Interviewer: The target is desulfoferrodoxin from Eubacteriales, with this sequence: MKQTLTFFRCAHCGAILSELRRGARPLCCGEPMCALTPNAAVASLDRHLPYVEIGGDQLTCRVGIEPHEMTEAHFIEWICLETVKGYQWKRMQLGEDAVPQAEFKIADDLPVACYAYCNLHGLWRTSI

The starting design is an 80-residue minibinder: MKEILEILEEQLEIVESPRARKRLKEIIEEAKREIEELEKGKGSEKDKKREYNAYRKFYSDVNYFKELIALSLKKKLAAQ

A model of the two together, with the target as the first chain:
Amino acid sequence: MKQTLTFFRCAHCGAILSELRRGARPLCCGEPMCALTPNAAVASLDRHLPYVEIGGDQLTCRVGIEPHEMTEAHFIEWICLETVKGYQWKRMQLGEDAVPQAEFKIADDLPVACYAYCNLHGLWRTSI
Amino acid sequence: MKEILEILEEQLEIVESPRARKRLKEIIEEAKREIEELEKGKGSEKDKKREYNAYRKFYSDVNYFKELIALSLKKKLAAQ
Repeated sequence: MKQTLTFFRCAHCGAILSELRRGARPLCCGEPMCALTPNAAVASLDRHLPYVEIGGDQLTCRVGIEPHEMTEAHFIEWICLETVKGYQWKRMQLGEDAVPQAEFKIADDLPVACYAYCNLHGLWRTSI
Repeated sequence: MKEILEILEEQLEIVESPRARKRLKEIIEEAKREIEELEKGKGSEKDKKREYNAYRKFYSDVNYFKELIALSLKKKLAAQ
């Protein structure tokens, strides 16, 4: 498996990016950005590891098998589905999403992994 | 597929959350039932689609719990 999305984060301003094409390490705020390592934080696995359900051409990612909270202090910011041909990224919205989940429709493509980003506990990834 | 289910049954106690453990038990039992249904079917187009759907569902669930178990074990070793 050689194709994996890489996410970088700026320690100063919190900007997150991923590359459409690999290049030199990106800079932000005058410093090299840090590549995020999935599943590295010490936090509840049941609430952070993305749980994926597949039904036909639709895929639902829930974060996690026990729902993560969605408060201003502690929430899932976004969910990203990586596929063979690309990715689909969806923002979670406080106040509207009581449970952090996203539905994705897949056509002429295959799922690879699902990512979720927690504002306190960083990046999480489940292989599909 | 039957061999993977036996391994997961042996690792149930590693899953710390009762809710997650219950879900893993449900996945194992559902997979066993789907295997029995597929063994009754013989080569029809409907049976082939059922087999493909069962495999995709099972593989996704297995990946999730394999990762969860691996991370749980890593966390326990680091705490020693």

Where is the site?

Designer: It spans the target's helical residues L45 and D46, strand residues including Y51 and W124 to S127, and loop residues including N39, L49, P50, I65 and E66. The structures and binding effects we discuss are all computed predictions, not measurements.

Interviewer: Each round mutates the parent, the best design so far. Binder Y64, in helix 3, rests against target L49, P50, Y51, I65 and T126. Is Y64E a stronger binder or a weaker one?

Designer: A much weaker one in the prediction, with no reliable pose. A charged carboxylate probably makes a poor substitute for a ring on this largely nonpolar patch.

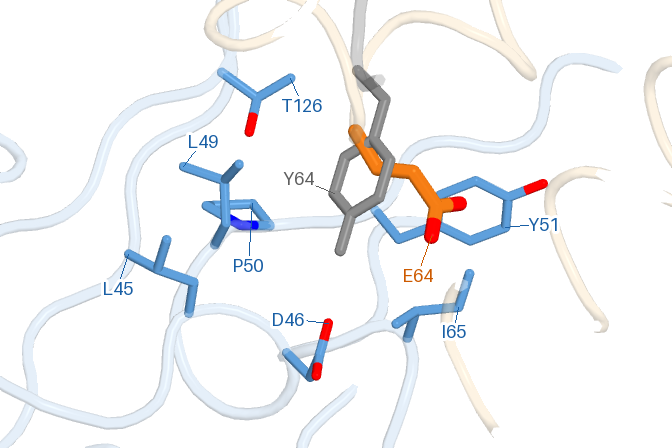
Y64E overlaid on the parent's pose, with the old side chain gray, the new one orange, and target residues including L49, Y51 and I65 blue. These views use one predicted model apiece and draw its polar contacts as dashes; the description keeps to bonds found in a majority of the models.

Interviewer: The binder's loop residue S17 hydrogen-bonds to target D46 and E66. Quick check on S17R: gain, loss or wash?

Designer: A large predicted loss, and the binder's placement becomes uncertain. Arginine complements those acids in charge, but may be too long for the space serine occupies.

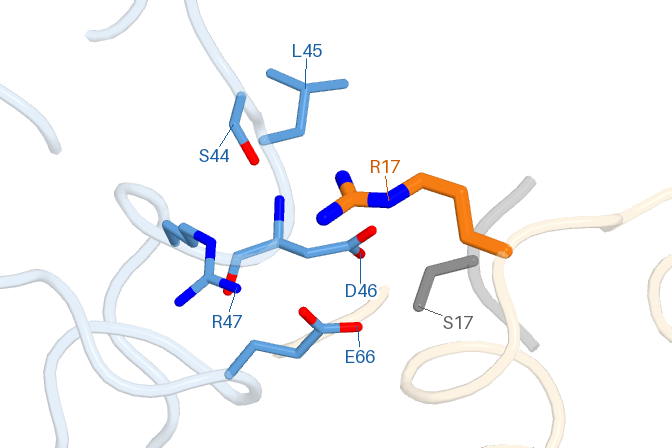
S17R overlaid on the parent's pose, near target D46, R47 and E66.

Interviewer: Binder L71, in helix 3, touches target N39, L45 and L49. Is L71E worth it?

Designer: Probably not; binding is predicted to fall, and no convincing pose emerges. The target's two leucines likely make poor neighbors for a charge.

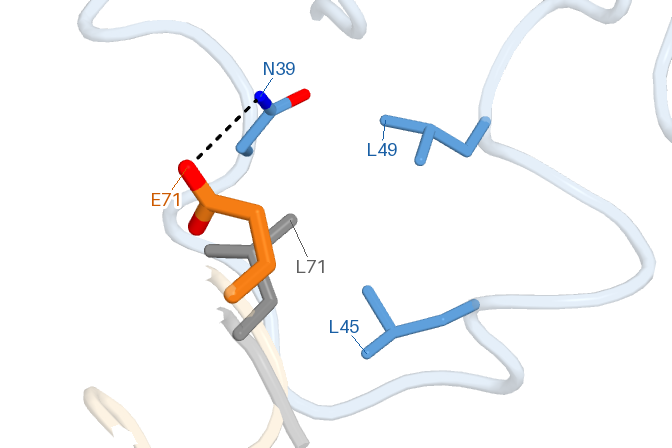
L71E with target N39, L45 and L49.

Interviewer: Back to the serine that bonds to target D46 and E66. Is S17H stronger or weaker than the parent?

Designer: Weaker, as modelled, though less severely than S17R. The pose is again unsettled, which suggests this spot favors a small hydrogen-bonding group.

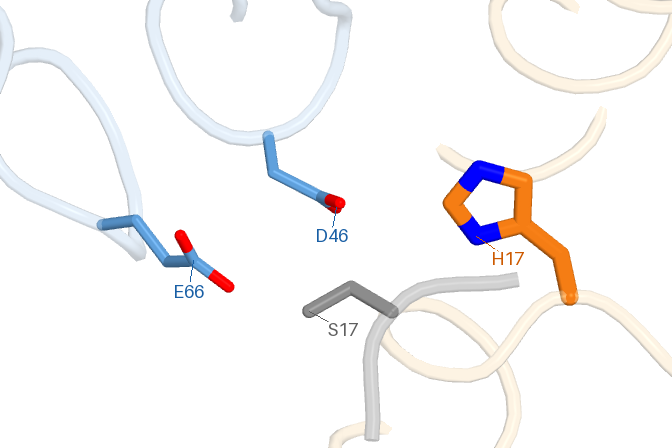
S17H overlaid on the parent's pose, beside target D46 and E66.

Interviewer: This round combines N63V, Y64R and S72N in helix 3. N63 grazes target S127 and I128, Y64 covers the patch around target Y51, and S72 brushes target L45. Gain, loss or wash?

Designer: A large computed loss, without a dependable pose. Removing the ring is a plausible cause, given Y64E, but the three effects can't be separated.

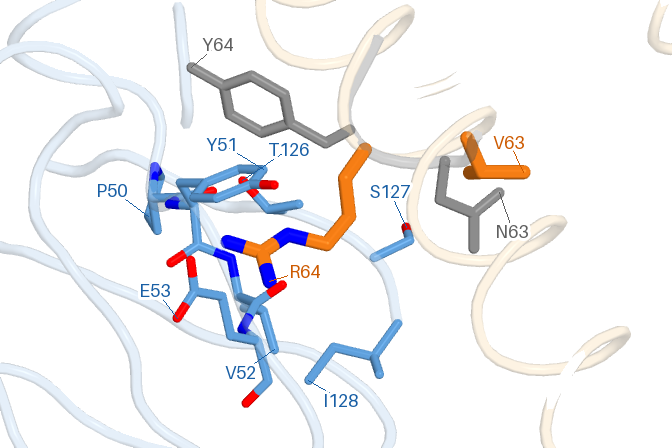
Y64R and N63V overlaid on the parent's pose, near target P50, Y51, S127 and I128.

Interviewer: Binder K46, in helix 3, has no steady contact with the target. Is K46A worth making?

Designer: Not for binding; no change is expected. Alanine makes no lasting contact either. Elsewhere, binder E67 gains a hydrogen bond to the target's S127 backbone, while binder D61 loses its bond to target Y51.

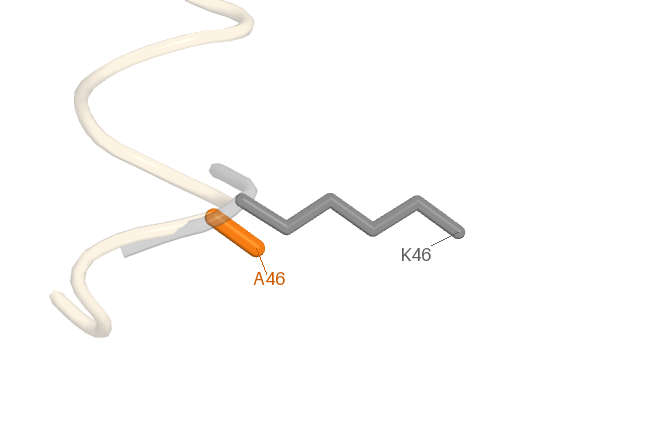
K46A with the parent overlaid on the variant's pose and no target residue close enough to draw.

Interviewer: Take S17H, R19F and L71S together. S17 bonds to target D46 and E66, R19 in helix 2 leans on that same E66, and L71 meets target N39, L45 and L49. Stronger or weaker?

Designer: Predicted to be far weaker, with no clear placement. S17H is already unfavorable alone, and losing the leucine may add to the damage. R19F's share is unknown.

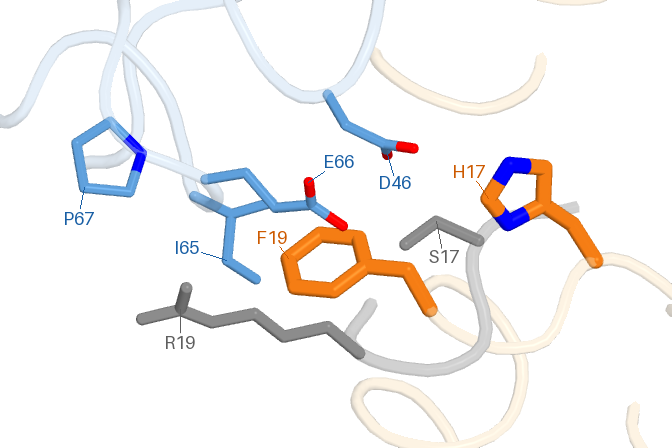
R19F and S17H overlaid on the parent's pose, near target D46, I65, E66 and P67.

Interviewer: Binder S72 only just reaches target L45. Quick check on S72M: gain, loss or wash?

Designer: A predicted wash. Methionine does settle against L45, while binder E67 loses touch with target L49. An added contact need not bring a net benefit.

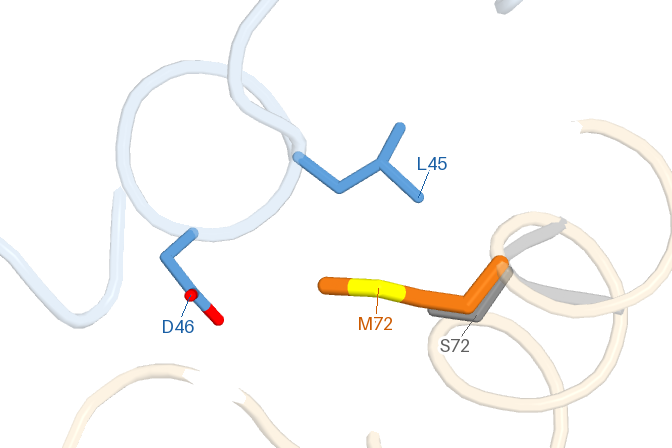
S72M with target L45 and D46.

Interviewer: What about S72A, at that same glancing contact with target L45? Worth it?

Designer: Not for binding, which is expected to stay level. Alanine still just skims L45. Contacts shuffle elsewhere: binder F65 meets target I65, for instance, and binder E67 trades target N39 and L49 for the S127 backbone. Position 72 seems tolerant, and the starting design remains the parent.

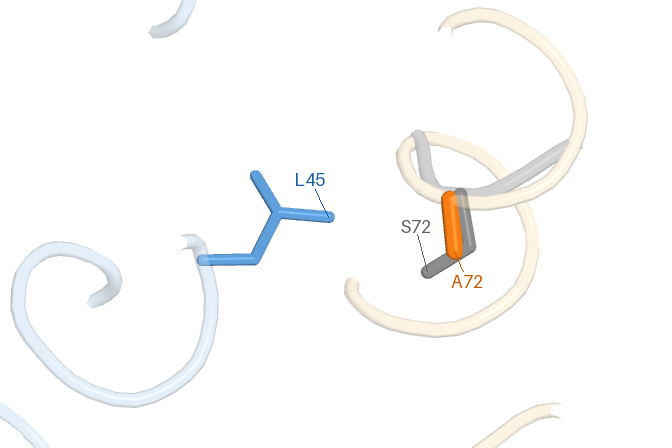
S72A beside target L45.

Interviewer: Binder R23, in helix 2, hydrogen-bonds to target Y51 and lies against target I65. Does R23M make a stronger binder or a weaker one?

Designer: A much stronger one by prediction, and it becomes the parent. Methionine gives up the hydrogen bond but keeps I65. Binder L24 now reaches I65 too, and binder A20 touches target D46 and bonds through its backbone to target E66. An uncharged, flexible side chain probably lets helix 2 sit better on the isoleucine.

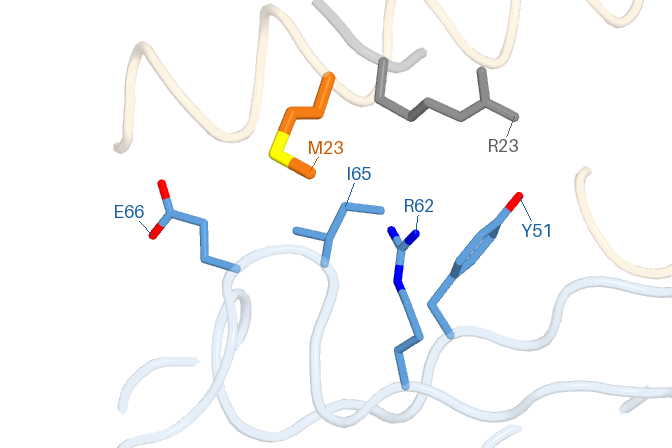
R23M with target Y51, R62, I65 and E66.

Interviewer: Binder R19 rests on target E66, but is also near the positive charge of target R47. R19E: gain, loss or wash?

Designer: A large predicted loss, leaving no trustworthy pose. Any relief near R47 is perhaps outweighed by bringing a negative charge toward the target's E66 and D46.

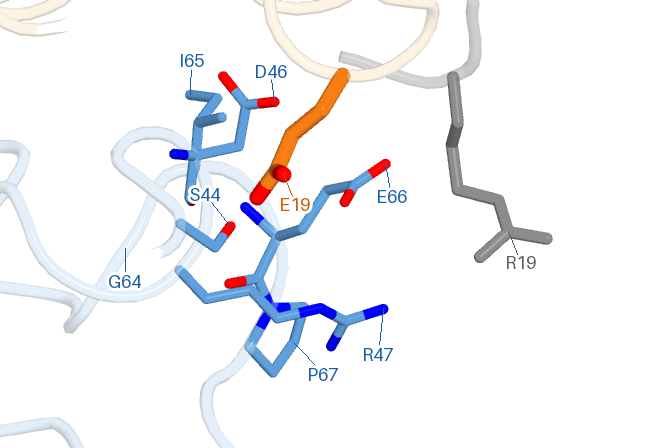
R19E overlaid on the parent's pose, near target D46, R47 and E66.

Interviewer: Consider L71V, where the binder's leucine contacts target N39, L45 and L49. Worth it?

Designer: Probably not; binding is predicted to fall sharply. Valine keeps N39 and L45 but misses L49, and binder S17 and A20 lose their hydrogen bonds to target E66. Being nonpolar seems insufficient here without leucine's reach.

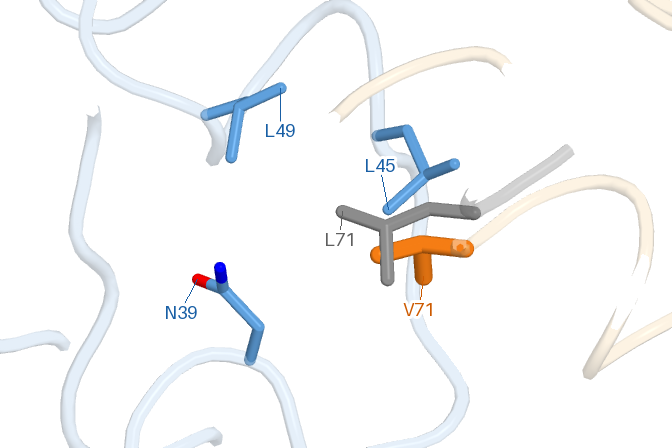
L71V with target N39, L45 and L49.

Interviewer: Binder E67, in helix 3, hydrogen-bonds to target N39 and touches target L49. Is E67Q stronger or weaker?

Designer: Much stronger in the prediction, so it joins R23M in the parent. Glutamine lies against target T126 and S127 and bonds to the S127 backbone. Binder R19 gains a bond to the target's I65 backbone, and binder S17 switches its bond from target E66 to D46, while binder A20 loses its hold on both acids. A neutral amide, able to donate as well as accept hydrogen bonds, may suit that strand better than a carboxylate.

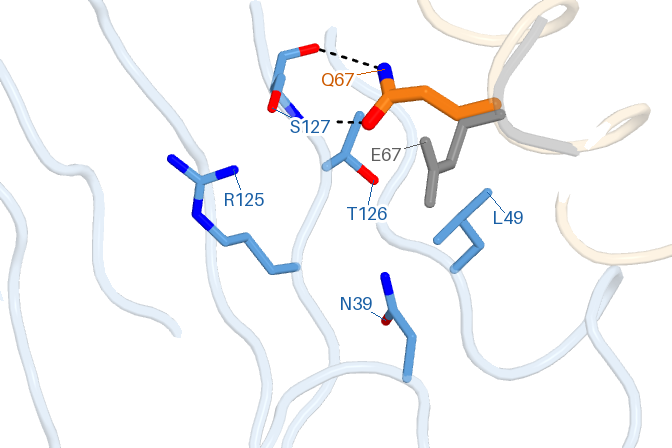
E67Q with target N39, L49, T126 and S127.

Interviewer: Binder K75, in helix 3, lightly brushes target V42 and A43. K75F: gain, loss or wash?

Designer: A large computed loss, even though the ring contacts target A41, V42, L45 and W124. Binder R19 loses its contacts with target I65, and the bonds around binder S17 rearrange, but the contacts don't clearly explain a drop this big.

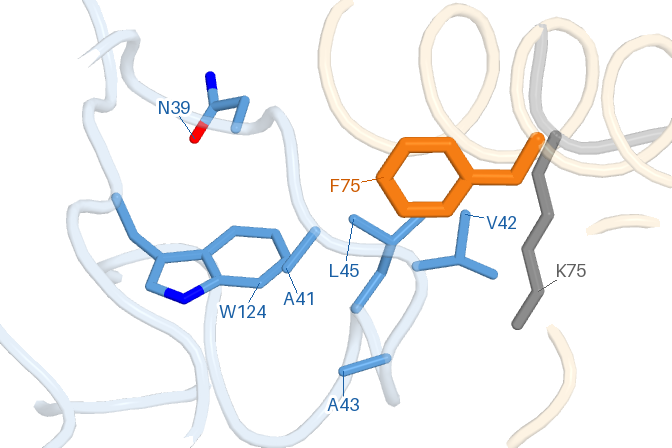
K75F with target A41, V42, L45 and W124.

Interviewer: Now E36A, Y64F and K75F together. E36, in helix 2, has no stable target contact; Y64 sits on target L49, P50, Y51 and I65; and K75 grazes target V42 and A43. Worth it?

Designer: Probably, yes. A gain in binding is predicted, and all three carry forward. F64 keeps the tyrosine's partners, F75 meets target V42, L45 and W124, and A36 stays out of the interface. Since K75F alone hurts the same parent, one or both companions apparently offset or alter its effect. No single mutation can take the credit.

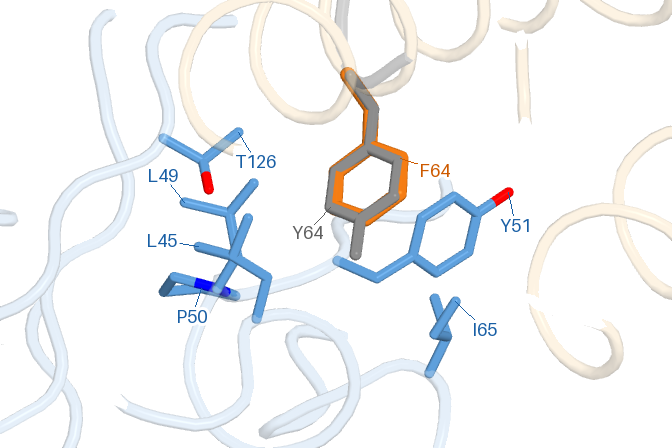
Y64F with target L49, P50, Y51 and I65.

Interviewer: Next come A20Y, R56M and L71Y. A20, in helix 2, skims target D46 and I65; R56, in helix 3, bonds to the target's G56 backbone; and L71 touches target N39, L45 and L49. Stronger or weaker?

Designer: Far weaker, as computed. Y20 hydrogen-bonds to target D46, Y71 bonds to the target's A41 and A43 backbones, and M56 touches target P111. But the G56 bond goes, binder positions 68 and 71 lose target L49, and binder F64 loses target I65. The bulky tyrosines may disturb the central packing, though no mutation is isolated here.

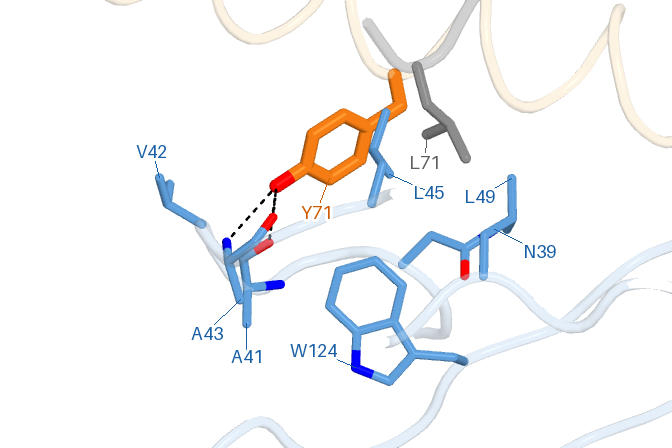
L71Y with target N39, A41, A43, L45, L49 and W124.

Interviewer: In the parent, R19 lies along target I65 and E66 and bonds to the I65 backbone. R19A: gain, loss or wash?

Designer: A wash by prediction, so the parent stays. Alanine keeps only the E66 contact, which suggests the arginine's hydrogen bond is dispensable.

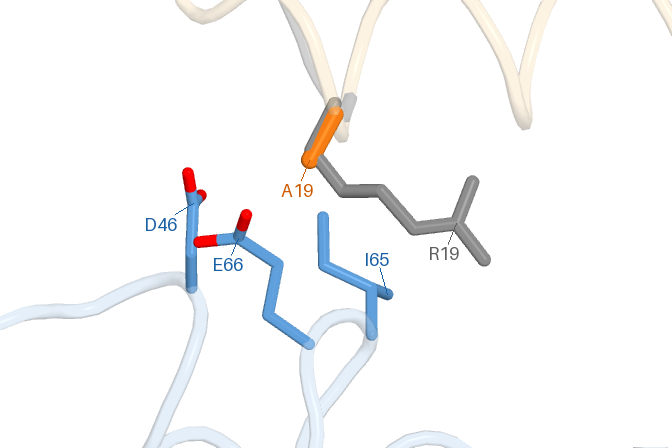
R19A with target D46, I65 and E66.

Interviewer: And R19W, replacing that same arginine on target I65 and E66? Worth it?

Designer: Not for binding; no change is expected, and it isn't kept. Tryptophan covers target I65, E66 and P67, while binder E30 comes near the like-charged target E53. Size seems to matter little at position 19, supporting charge as the trouble with R19E.

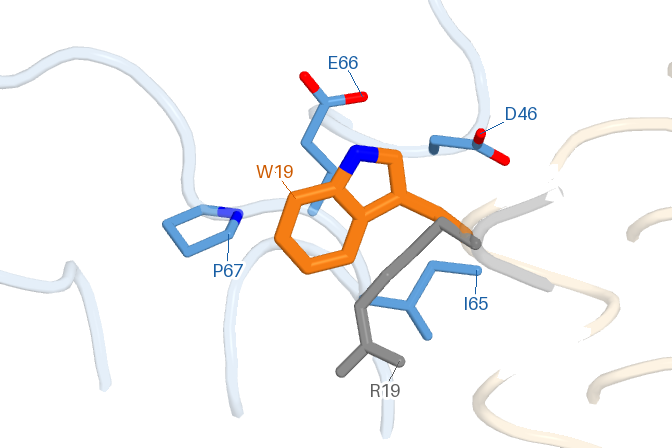
R19W with target D46, I65, E66 and P67.

Interviewer: Binder F64 rests on target L49, P50, Y51 and I65. Is F64L stronger or weaker than the parent?

Designer: Predicted to be much weaker, with no well-defined pose. Leucine is also nonpolar, so this patch probably needs the broad, flat face of an aromatic ring.

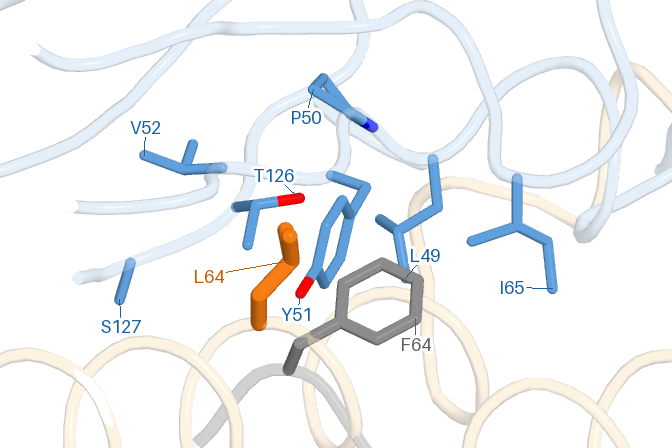
F64L overlaid on the parent's pose, near target L49, P50, Y51 and I65.

Interviewer: Which design comes out best overall?

Designer: The one carrying R23M, E36A, Y64F, E67Q and K75F. It is predicted to bind far better than the start, with a confidently modelled interface. Its sequence is: MKEILEILEEQLEIVESPRARKMLKEIIEEAKREIAELEKGKGSEKDKKREYNAYRKFYSDVNFFKQLIALSLKFKLAAQ

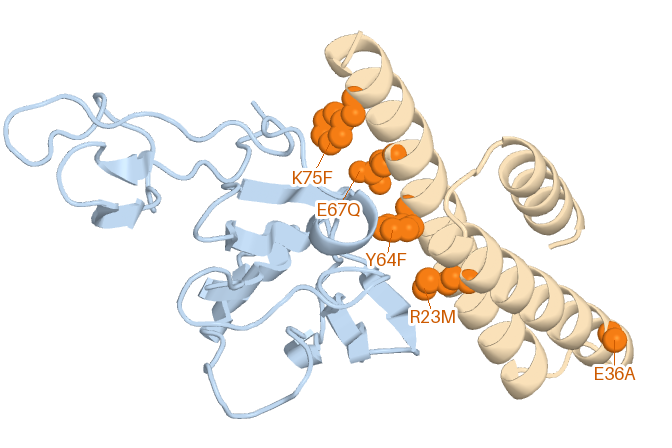
The final complex, with the target pale blue, the binder pale orange, and side chains that differ from the start as orange spheres.

Interviewer: So what does this target want from a binder?

Designer: The predictions favor a closely fitted nonpolar center on helix 3. That means an aromatic ring at binder position 64, over target L49, P50, Y51 and I65, and leucine at position 71, which joins binder L68 on target L45 and L49. The clearest predicted gains come from replacing charges beside that center: methionine at binder position 23 against target I65, and glutamine at 67 against the target's S127 backbone. At binder position 17, they favor a small serine bonding to target D46.

Binder positions 46 and 72 tolerate the substitutions tried, and 19 accepts arginine, alanine or tryptophan. Phenylalanine at 75 is supported only alongside E36A and Y64F. The predictions argue against bulk at 17, a negative charge at 19, a charged or nonaromatic residue at 64, and a charged or shorter one at 71. They also give no reason to trade the central packing for extra hydrogen bonds at its edges.